Side-chain changes in a minibinder against a MaoC/PaaZ C-terminal domain-containing protein

Target, the MaoC/PaaZ C-terminal domain-containing protein of Emcibacter sp. (possibly one domain of it): MNSIRFDDIDKLNSLVSDEYGPWGKQRLISQEGISAFGQLTEDMQWIHVDAKRAKTDSPLGTTIAHGFFVLSFITALCRSDGYNIVGHSSALNYGIEHLRFIKPVLAGSHIHCRTRIDKVTEKKGGTMIDLGVAVHIVGDDDPCLVLSWKLFYRS

Starting minibinder, 91 residues: SDLYDESDEEEELYLQIGKNMWEKHKNSPEFRELVQKLHKNRSNAPLEDVKKFLSFLKEASPGYKPDVSSEKSERRTMKRAHNGVTRNFQV

The two are predicted to dock like this:
């Protein structure tokens, strides 16, 4: 585990890559989790919560996770591997760009992600890191969700 | 070259193709099994499964001529139409 100061721009730039790093931790996308998210967010459409109807009426034969439910896991999935950013007072979840929902995630699937540092921008009061995120169903070389995650590390 | 930068017109076309494929073939066990098989590992699907899926596409869209000039284009066309079949139920 290599600790890198948030304001060490040269060292952070040395990690910028157009290739994704190793897989992060796996997470189960359970029907129970999907249904709980649906209830919380008031999206109880049959394709998410009605396994009986999905068996006959869905092309996939199984319920699927809400796209936003899968997205909500990026904080758990995208923990740093091999490096740790330190020295900042706080880190802001600044924004998300270029978000695409690529393919449905079936209930009962496991997901994981790969990340890369796309860009490091020195700013007044901190450092902006653009983190490329690709979420996959485990065993699937095709991503199910891709995005650019902007994280602002404040002095 | 990434999926999220395709034109709105192309995406709408494949959403409609996918809808037509589902409407025409939803009662075919062979079609449903193929859709589900492709979903599990679409990028590495056997070429025979890619070509079988494209034959279902042809049956459902007789006036449309997809790009199938190479294995690479066949796989791209399959992926786009498969998205159309499986993504019409997302919101």
């Amino acid at each position: 585990m290599n600790s890198i100061r948030f304001d060490d721009i040269d060292k952070l730039n040395s990690l910028v890559s157009d290739e994704y790093g190793p897989w992060g931790k796996q997470r189960l996308i359970s029907q129970e989790g999907i249904s709980a998210f649906g209830q919380l967010t008031e999206d109880m459409q049959w394709i998410h919560v009605d396994a009986k109807r999905a068996k006959t009426d869905s092309p996939l034969g199984t319920t699927i996770a809400h796209g936003f439910f899968v997205l909500s896991f990026i904080t758990a999935l995208c923990r740093s591997d091999g490096y740790n950013i330190v020295g900042h007072s706080s880190a802001l979840n600044y924004g998300i760009e270029h978000l695409r929902f690529i393919k449905p995630v079936l209930a009962g699937s496991h997901i994981h992600c790969r990340t890369r540092i796309d860009k490091v921008t020195e700013k007044k009061g901190g450092t902006m890191i653009d983190l490329g995120v690709a979420v996959h169903i485990v065993g699937d070389d095709d991503p199910c969700l891709v995005l650019s995650w902007k994280l602002f590390y404040r002095s | 070259s990434d999926l999220y930068d395709e034109s709105d017109e192309e995406e709408e076309l494949y959403l409609q193709i996918g809808k037509n494929m589902w409407e025409k073939h939803k009662n075919s066990p062979e079609f449903r099994e193929l859709v589900q098989k492709l979903h599990k590992n679409r990028s590495n699907a056997p070429l025979e499964d890619v070509k079988k899926f494209l034959s279902f596409l042809k049956e459902a869209s007789p006036g449309y001529k997809p790009d199938v000039s190479s294995e690479k284009s066949e796989r791209r066309t399959m992926k786009r139409a498969h998205n159309g079949v499986t993504r019409n139920f997302q919101v």

The site on the target comprised a largely nonpolar patch around Pro59, Leu60 and Pro104, exposed loop backbone from Arg100 to Lys103, and an acidic loop, Asp140 to Asp142. The binder faced it mainly with helices 2 and 4 and their adjoining loops. All structures and binding outcomes here were computed, and none was measured experimentally. Each mutant was made from, and compared with, the best design up to that point, called the working design.

(1) The first mutant combined p.His39Trp and p.Asn41Gln. Binder His39, in helix 2, had lain against target Leu60, Lys103, Pro104 and Leu106, hydrogen-bonding to Lys103 and the Pro104 backbone; Asn41, in a loop, had no stable contact. The mutant was a poorer predicted binder and was dropped. Trp39 reached target Ile137 but lost Lys103, and Gln41 remained unengaged. The larger ring may have fitted less well, although its effect was not isolated.

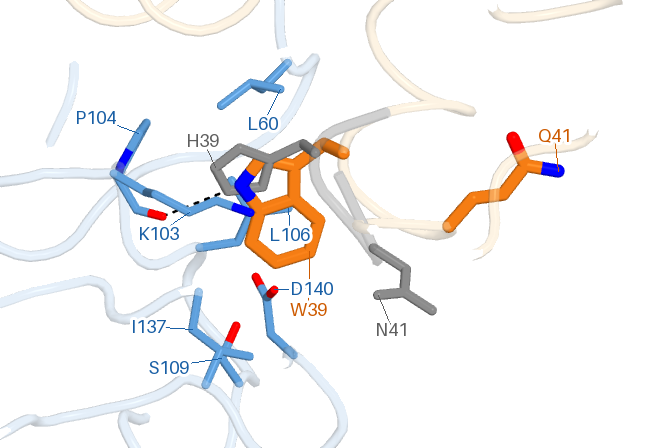
Changes p.His39Trp and p.Asn41Gln near target Leu60, Lys103, Pro104, Leu106 and Ile137, with old side chains gray, new ones orange and target residues blue. The close-ups each come from a single predicted structure, whose polar contacts are dashed; some don't hold up in repeat predictions, and the text doesn't count them.

(2) Changes p.Glu11Gln (helix 1) and p.Arg42Leu (loop) replaced residues that had formed salt bridges with target Arg100 and Asp142, respectively. Predicted binding was essentially unchanged, and the working design stayed. Gln11 had no lasting contact, while the backbones of binder Leu42 and Ser43 hydrogen-bonded to Asp142. Those bonds may have compensated, or the salt bridges may have contributed little.

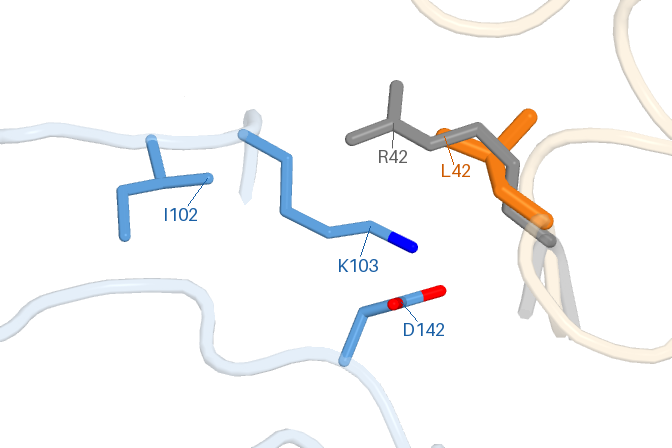
Change p.Arg42Leu with target Ile102, Lys103 and Asp142.

(3) Next came p.Leu3Phe with p.Trp22Met. Leu3, in the binder's N-terminal loop, had only grazed target Arg100 and Ile102, whereas Trp22, in helix 1, had covered Ser58 and Pro59. A far poorer predicted binder resulted, and it was discarded. Phe3 met target Pro143, Met22 kept only Pro59, and binder Tyr4 lost its backbone hydrogen bond to Arg100. Aromatic rings stack well on proline, so losing tryptophan was a plausible cause.

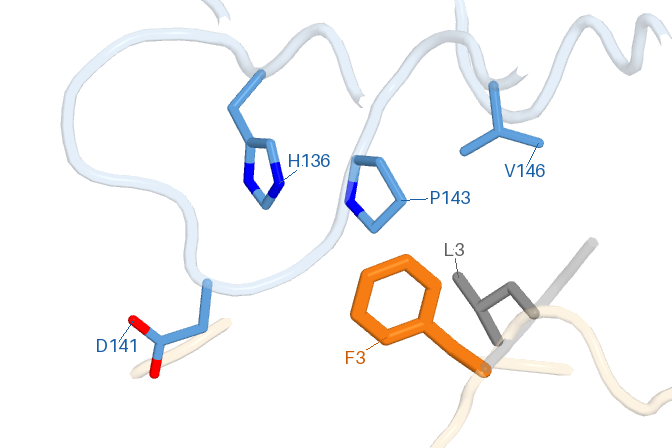
Change p.Leu3Phe near target Pro143 and Val146, with the old binder laid onto the new pose.

(4) Change p.Leu3Tyr, at the same lightly engaged position, was paired with p.Arg87Lys in helix 4. Arg87 had hydrogen-bonded to the target Phe101 backbone, close to the like charge of Arg100. This mutant was a comparable predicted binder and was not retained. Tyr3 rested on target Tyr20, Pro143 and Val146 and hydrogen-bonded to Arg114; Lys87 kept the Phe101 bond and touched Ile102. The added contacts brought no net gain, but tolerance of a ring here pointed further toward position 22 in mutant 3.

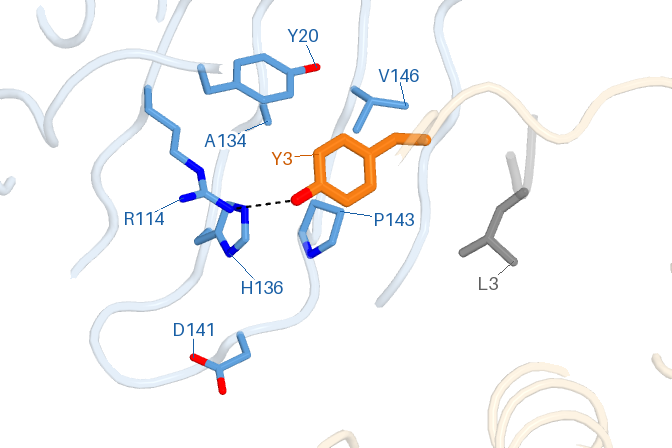
Change p.Leu3Tyr among target Tyr20, Arg114, Pro143 and Val146, with the old binder laid onto the new pose.

(5) Change p.Arg87Lys was then made alone, again replacing the arginine bonded to target Phe101. The mutant was neither a better nor a poorer predicted binder, so the working design stood. Lys87 preserved both the hydrogen bond and the proximity to Arg100, while binder Tyr4 lost its bond to Arg100. In this setting the two cations appeared interchangeable.

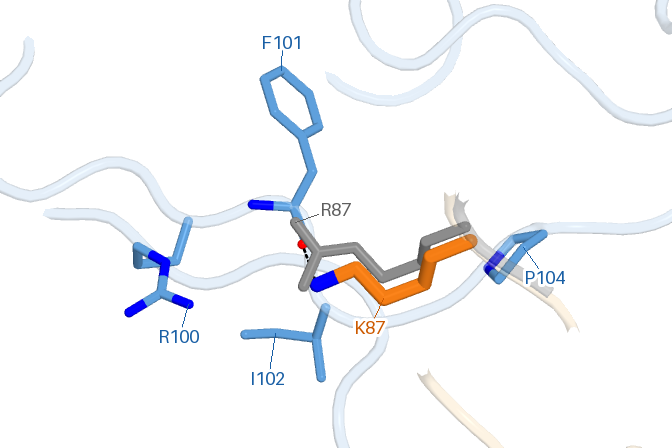
Change p.Arg87Lys beside target Arg100, Phe101 and Ile102.

(6) Change p.Val91Tyr altered the binder's last residue, which had brushed target Asp43, Gln45 and His48. It made no appreciable difference to predicted binding and was left behind. Tyr91 settled against target Phe101, but a contact at a potentially mobile chain end may have been worth little.

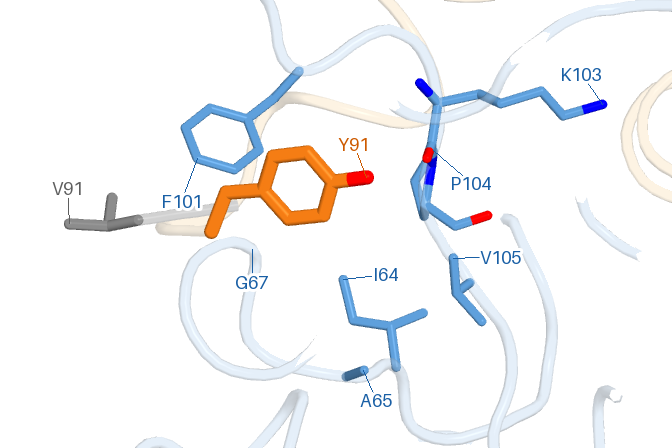
Change p.Val91Tyr with target Ile64, Phe101 and Pro104.

(7) Changes p.Arg42Pro and p.Gln90Met both fell in binder loops. Arg42 had paired with target Asp142, and Gln90 had leaned on Pro104. Together they gave a better predicted binder, which became the working design. Met90 spread across target Phe101 to Pro104. Pro42 made only glancing contacts, but binder Asn41 now engaged Gly139, Asp140 and Asp141; binder Arg87 lost its Phe101 bond. Proline may have steadied the loop, and methionine probably suited the nonpolar surface, but their contributions were not separated.

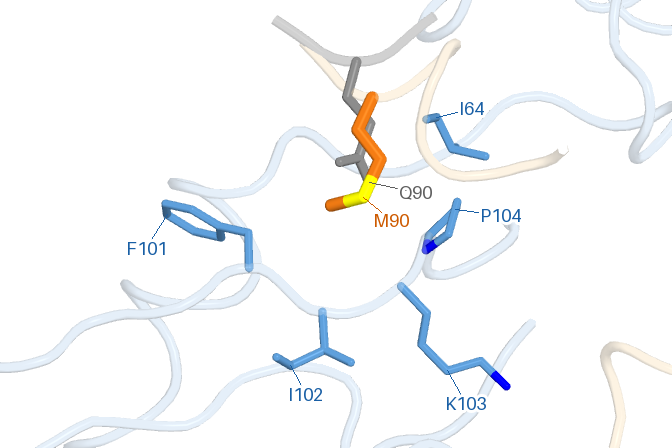
Change p.Gln90Met against target Phe101, Ile102, Lys103 and Pro104.

(8) This mutant carried p.Arg32Pro and p.Pro42Phe. Arg32, in helix 2, had hydrogen-bonded to the target Thr56 backbone, and Pro42 had skimmed Lys103, Asp140 and Asp142. It was a much poorer predicted binder and was set aside. The pose shifted, Pro32 scarcely reached Pro59, Phe42 lay on Asp142, and binder Asn41 lost contacts along the acidic loop. Proline could have distorted the helix, phenylalanine could have unsettled the loop, or both.

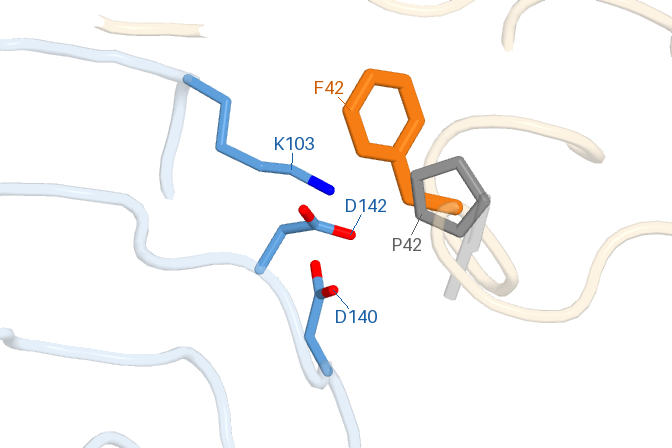
Change p.Pro42Phe near target Lys103, Asp140 and Asp142.

(9) Change p.Lys79Gln removed the charge from a helix 4 residue that formed a salt bridge with target Asp142 in the working design. The result was a poorer predicted binder, and lysine was kept. Gln79 still hydrogen-bonded to Asp142, while binder Asn83 lost its bond to the Ile102 backbone. A neutral amide apparently could not replace the cation beside this acidic loop.

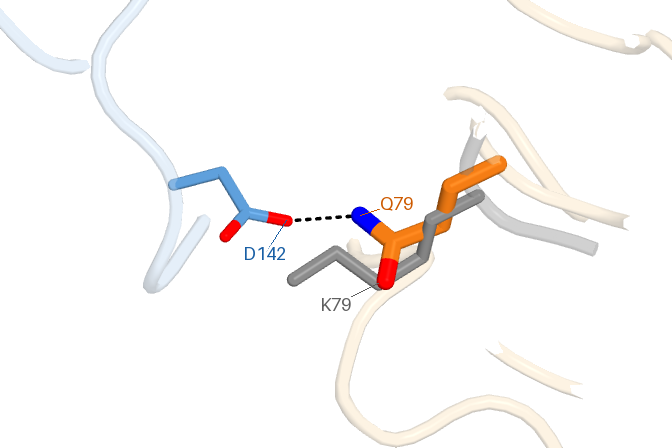
Change p.Lys79Gln opposite target Asp142.

(10) Changes p.His39Tyr and p.Asn83His were tested together. His39 had contacted target Leu60, Lys103, Pro104 and Leu106, and Asn83, in helix 4, had bonded to the Ile102 backbone. The pair made a poorer predicted binder and was not adopted. Tyr39 retained the histidine's contacts and added a hydrogen bond to the Leu106 backbone, while His83 had no stable partner. Either the lost bond or the larger ring could have been responsible.

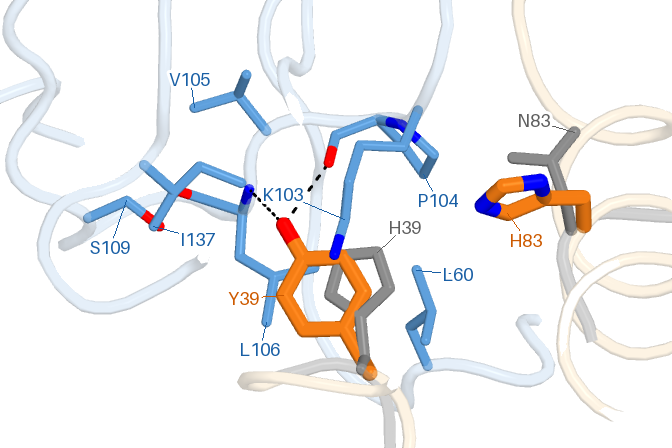
Changes p.His39Tyr and p.Asn83His with target Leu60, Lys103, Pro104 and Leu106.

(11) Change p.Arg87Lys was applied to the design carrying Pro42 and Met90, in which Arg87 sat near target Arg100 without bonding to Phe101. This mutant was a better predicted binder and took over as the working design. Lys87 restored the Phe101 backbone bond, despite the nearby like charge, and binder Phe89 regained target Ile47. In mutant 5 that bond had already been present, which may explain why the same change helped only here.

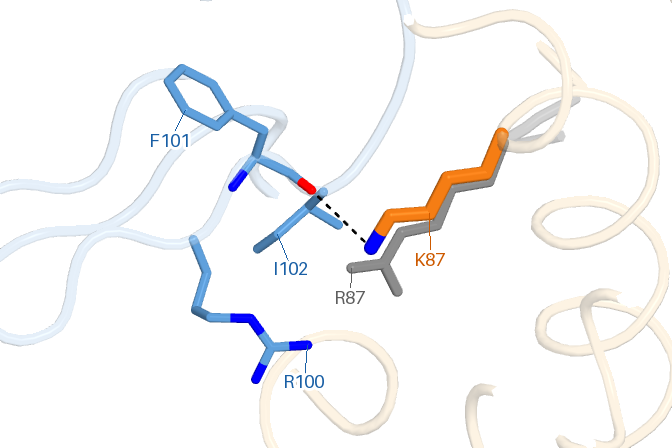
Change p.Arg87Lys with target Arg100, Phe101 and Ile102.

(12) Changes p.Arg32Thr and p.Gln36Val shortened two helix 2 side chains. Arg32 had hydrogen-bonded to the backbone of target Lys55 and Thr56, and Gln36 had rested on Leu60. The mutant, a poorer predicted binder, was dropped. Val36 still met Leu60, but Thr32 only grazed Pro59. Lost reach was a likely cost, and both β-branched replacements may also have destabilized the helix.

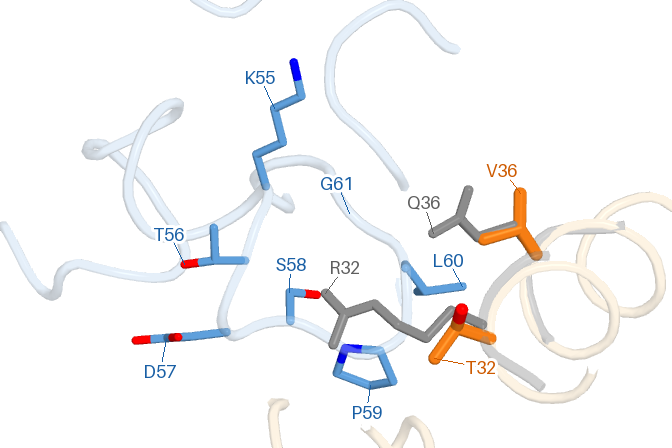
Changes p.Arg32Thr and p.Gln36Val along target Lys55, Thr56, Pro59 and Leu60.

(13) Changes p.Leu3Lys and p.Gln36Thr replaced residues now packed against target Ile102 and Leu60, respectively. This gave a poorer predicted binder, leaving the working design in place. Lys3 found no stable partner, and Thr36 made only marginal contact with Pro59 and Leu60. Each change uncovered nonpolar target surface, so either could have contributed.

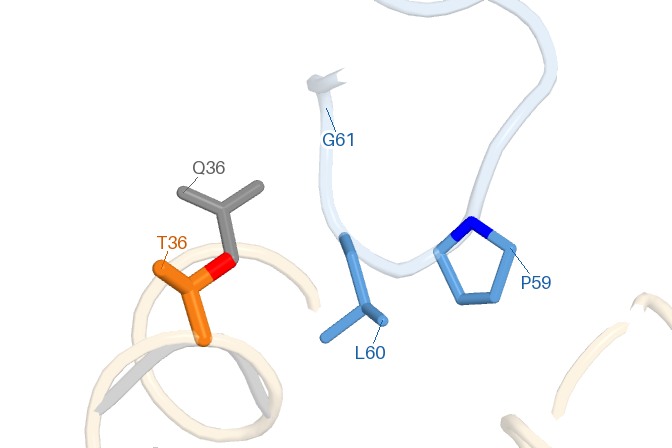
Change p.Gln36Thr beside target Pro59, Leu60 and Gly61.

(14) Change p.Ser43Arg accompanied p.Thr86Met. Ser43, in the loop after helix 2, had hydrogen-bonded to target Asp142; Thr86, in helix 4, had sat against Leu60 and Pro104. The mutant proved a far poorer predicted binder and was discarded. Met86 kept the same partners, and Arg43 touched Asp141 and formed a salt bridge with Asp142, but binder Asn41 lost contacts with Gly139 to Asp141. Added bulk at either position may have outweighed the favorable charge.

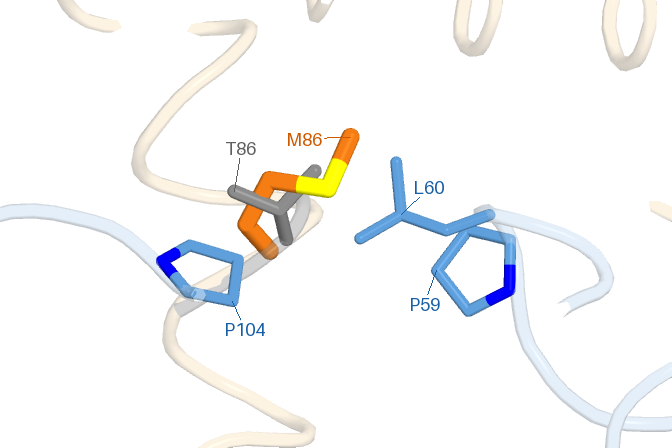
Change p.Thr86Met against target Pro59, Leu60 and Pro104.

(15) Changes p.Trp22Gly and p.Asn41Tyr removed the ring on target Ser58 and Pro59 and the amide that engaged Gly139 to Asp141. Predicted binding was far poorer, and neither change was kept. The complex could not be modelled reliably, so no new contacts could be assigned. Glycine may have weakened both helix 1 and its packing, and tyrosine may not have fitted the acidic loop.

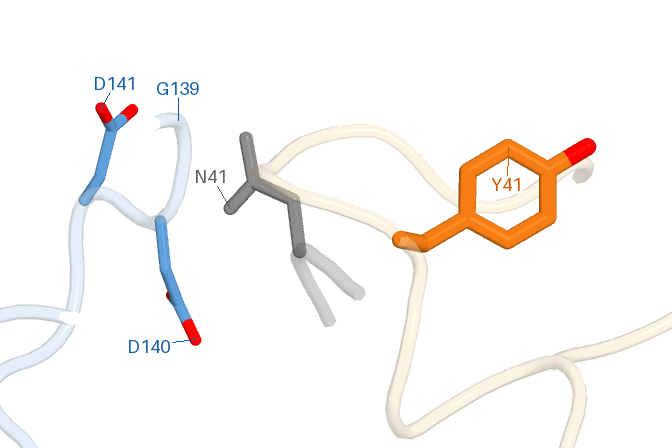
Change p.Asn41Tyr with target Gly139, Asp140 and Asp141.

(16) Change p.Ser43Tyr alone replaced the serine bonded to target Asp142. It produced a much poorer predicted binder, and serine stayed. Tyr43 lay on Asp141 without the Asp142 bond, binder His39 lost Lys103, and binder Asn41 lost its Gly139 bond. Consistent with mutant 14, a large residue here appeared to displace its neighbors from the target.

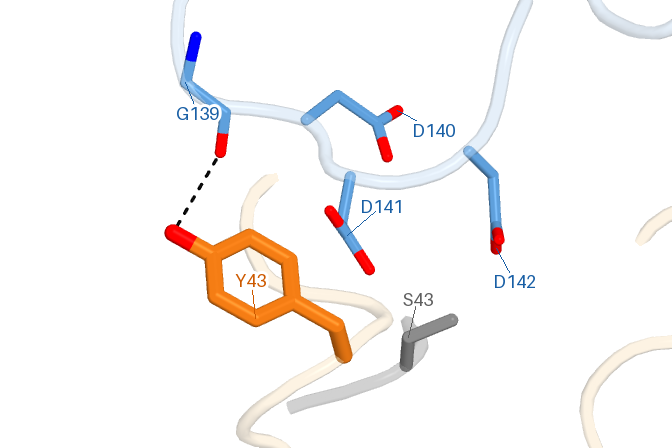
Change p.Ser43Tyr at target Gly139, Asp140, Asp141 and Asp142.

(17) Change p.Asn83Arg replaced the amide bonded to the target Ile102 backbone. The mutant was an equivalent predicted binder and was not carried forward. Arg83 only brushed Ile102, suggesting that the bond was dispensable and that its loss alone did not explain mutants 9 or 10.

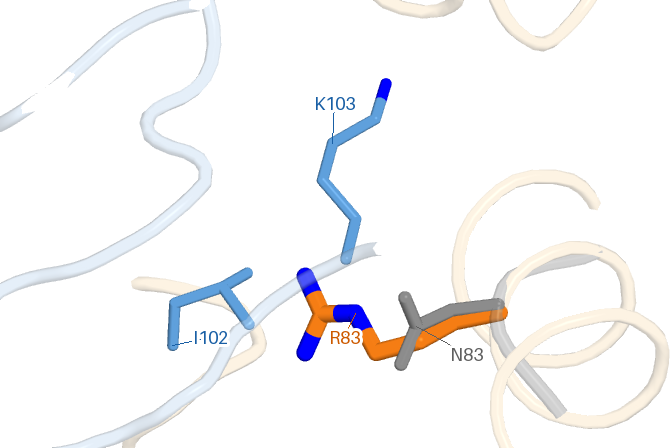
Change p.Asn83Arg near target Ile102 and Lys103.

The best design overall was mutant 11, carrying p.Arg42Pro, p.Arg87Lys and p.Gln90Met. It was a far better predicted binder than the starting design, with a confidently modelled interface.

Final sequence: SDLYDESDEEEELYLQIGKNMWEKHKNSPEFRELVQKLHKNPSNAPLEDVKKFLSFLKEASPGYKPDVSSEKSERRTMKRAHNGVTKNFMV

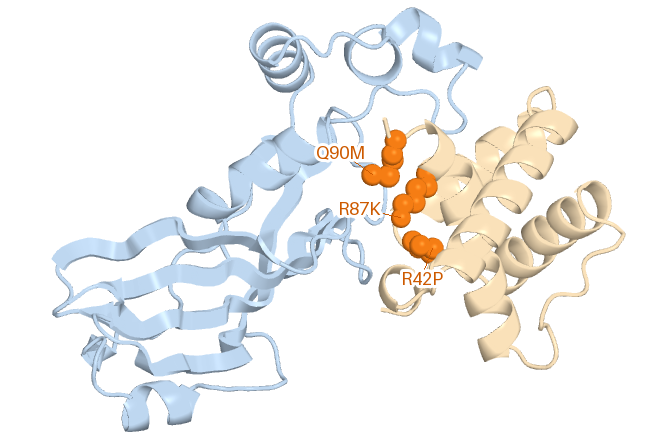
The final complex, with the target pale blue, the binder pale orange and side chains differing from the start as orange spheres.

The predictions favored a binder that covered the target's nonpolar patch while hydrogen-bonding to the surrounding backbone. Binder Trp22, Val35, Gln36, Val85, Thr86 and Phe89 covered target Pro59 and Leu60, His39 spanned Leu60 to Pro104, and flexible, nonpolar Met90 lay along Phe101 to Pro104. Long donors served at the edges: Arg32 for the Lys55 and Thr56 backbone and, once Pro42 and Met90 were present, Lys87 for that of Phe101. At the target's acidic loop, the models favored a cation at binder position 79 and small polar residues at 41 and 43, flanking Pro42.

The predictions most clearly disfavored bulk at binder position 43 and loss of charge at 79. On the evidence of paired changes only, they also argued against removing Trp22, enlarging His39 or Thr86, and shortening Arg32 or Gln36. Extra aromatic contacts at the binder's ends brought no predicted gain, and new contacts did not make up for disturbing the loop around Asn41.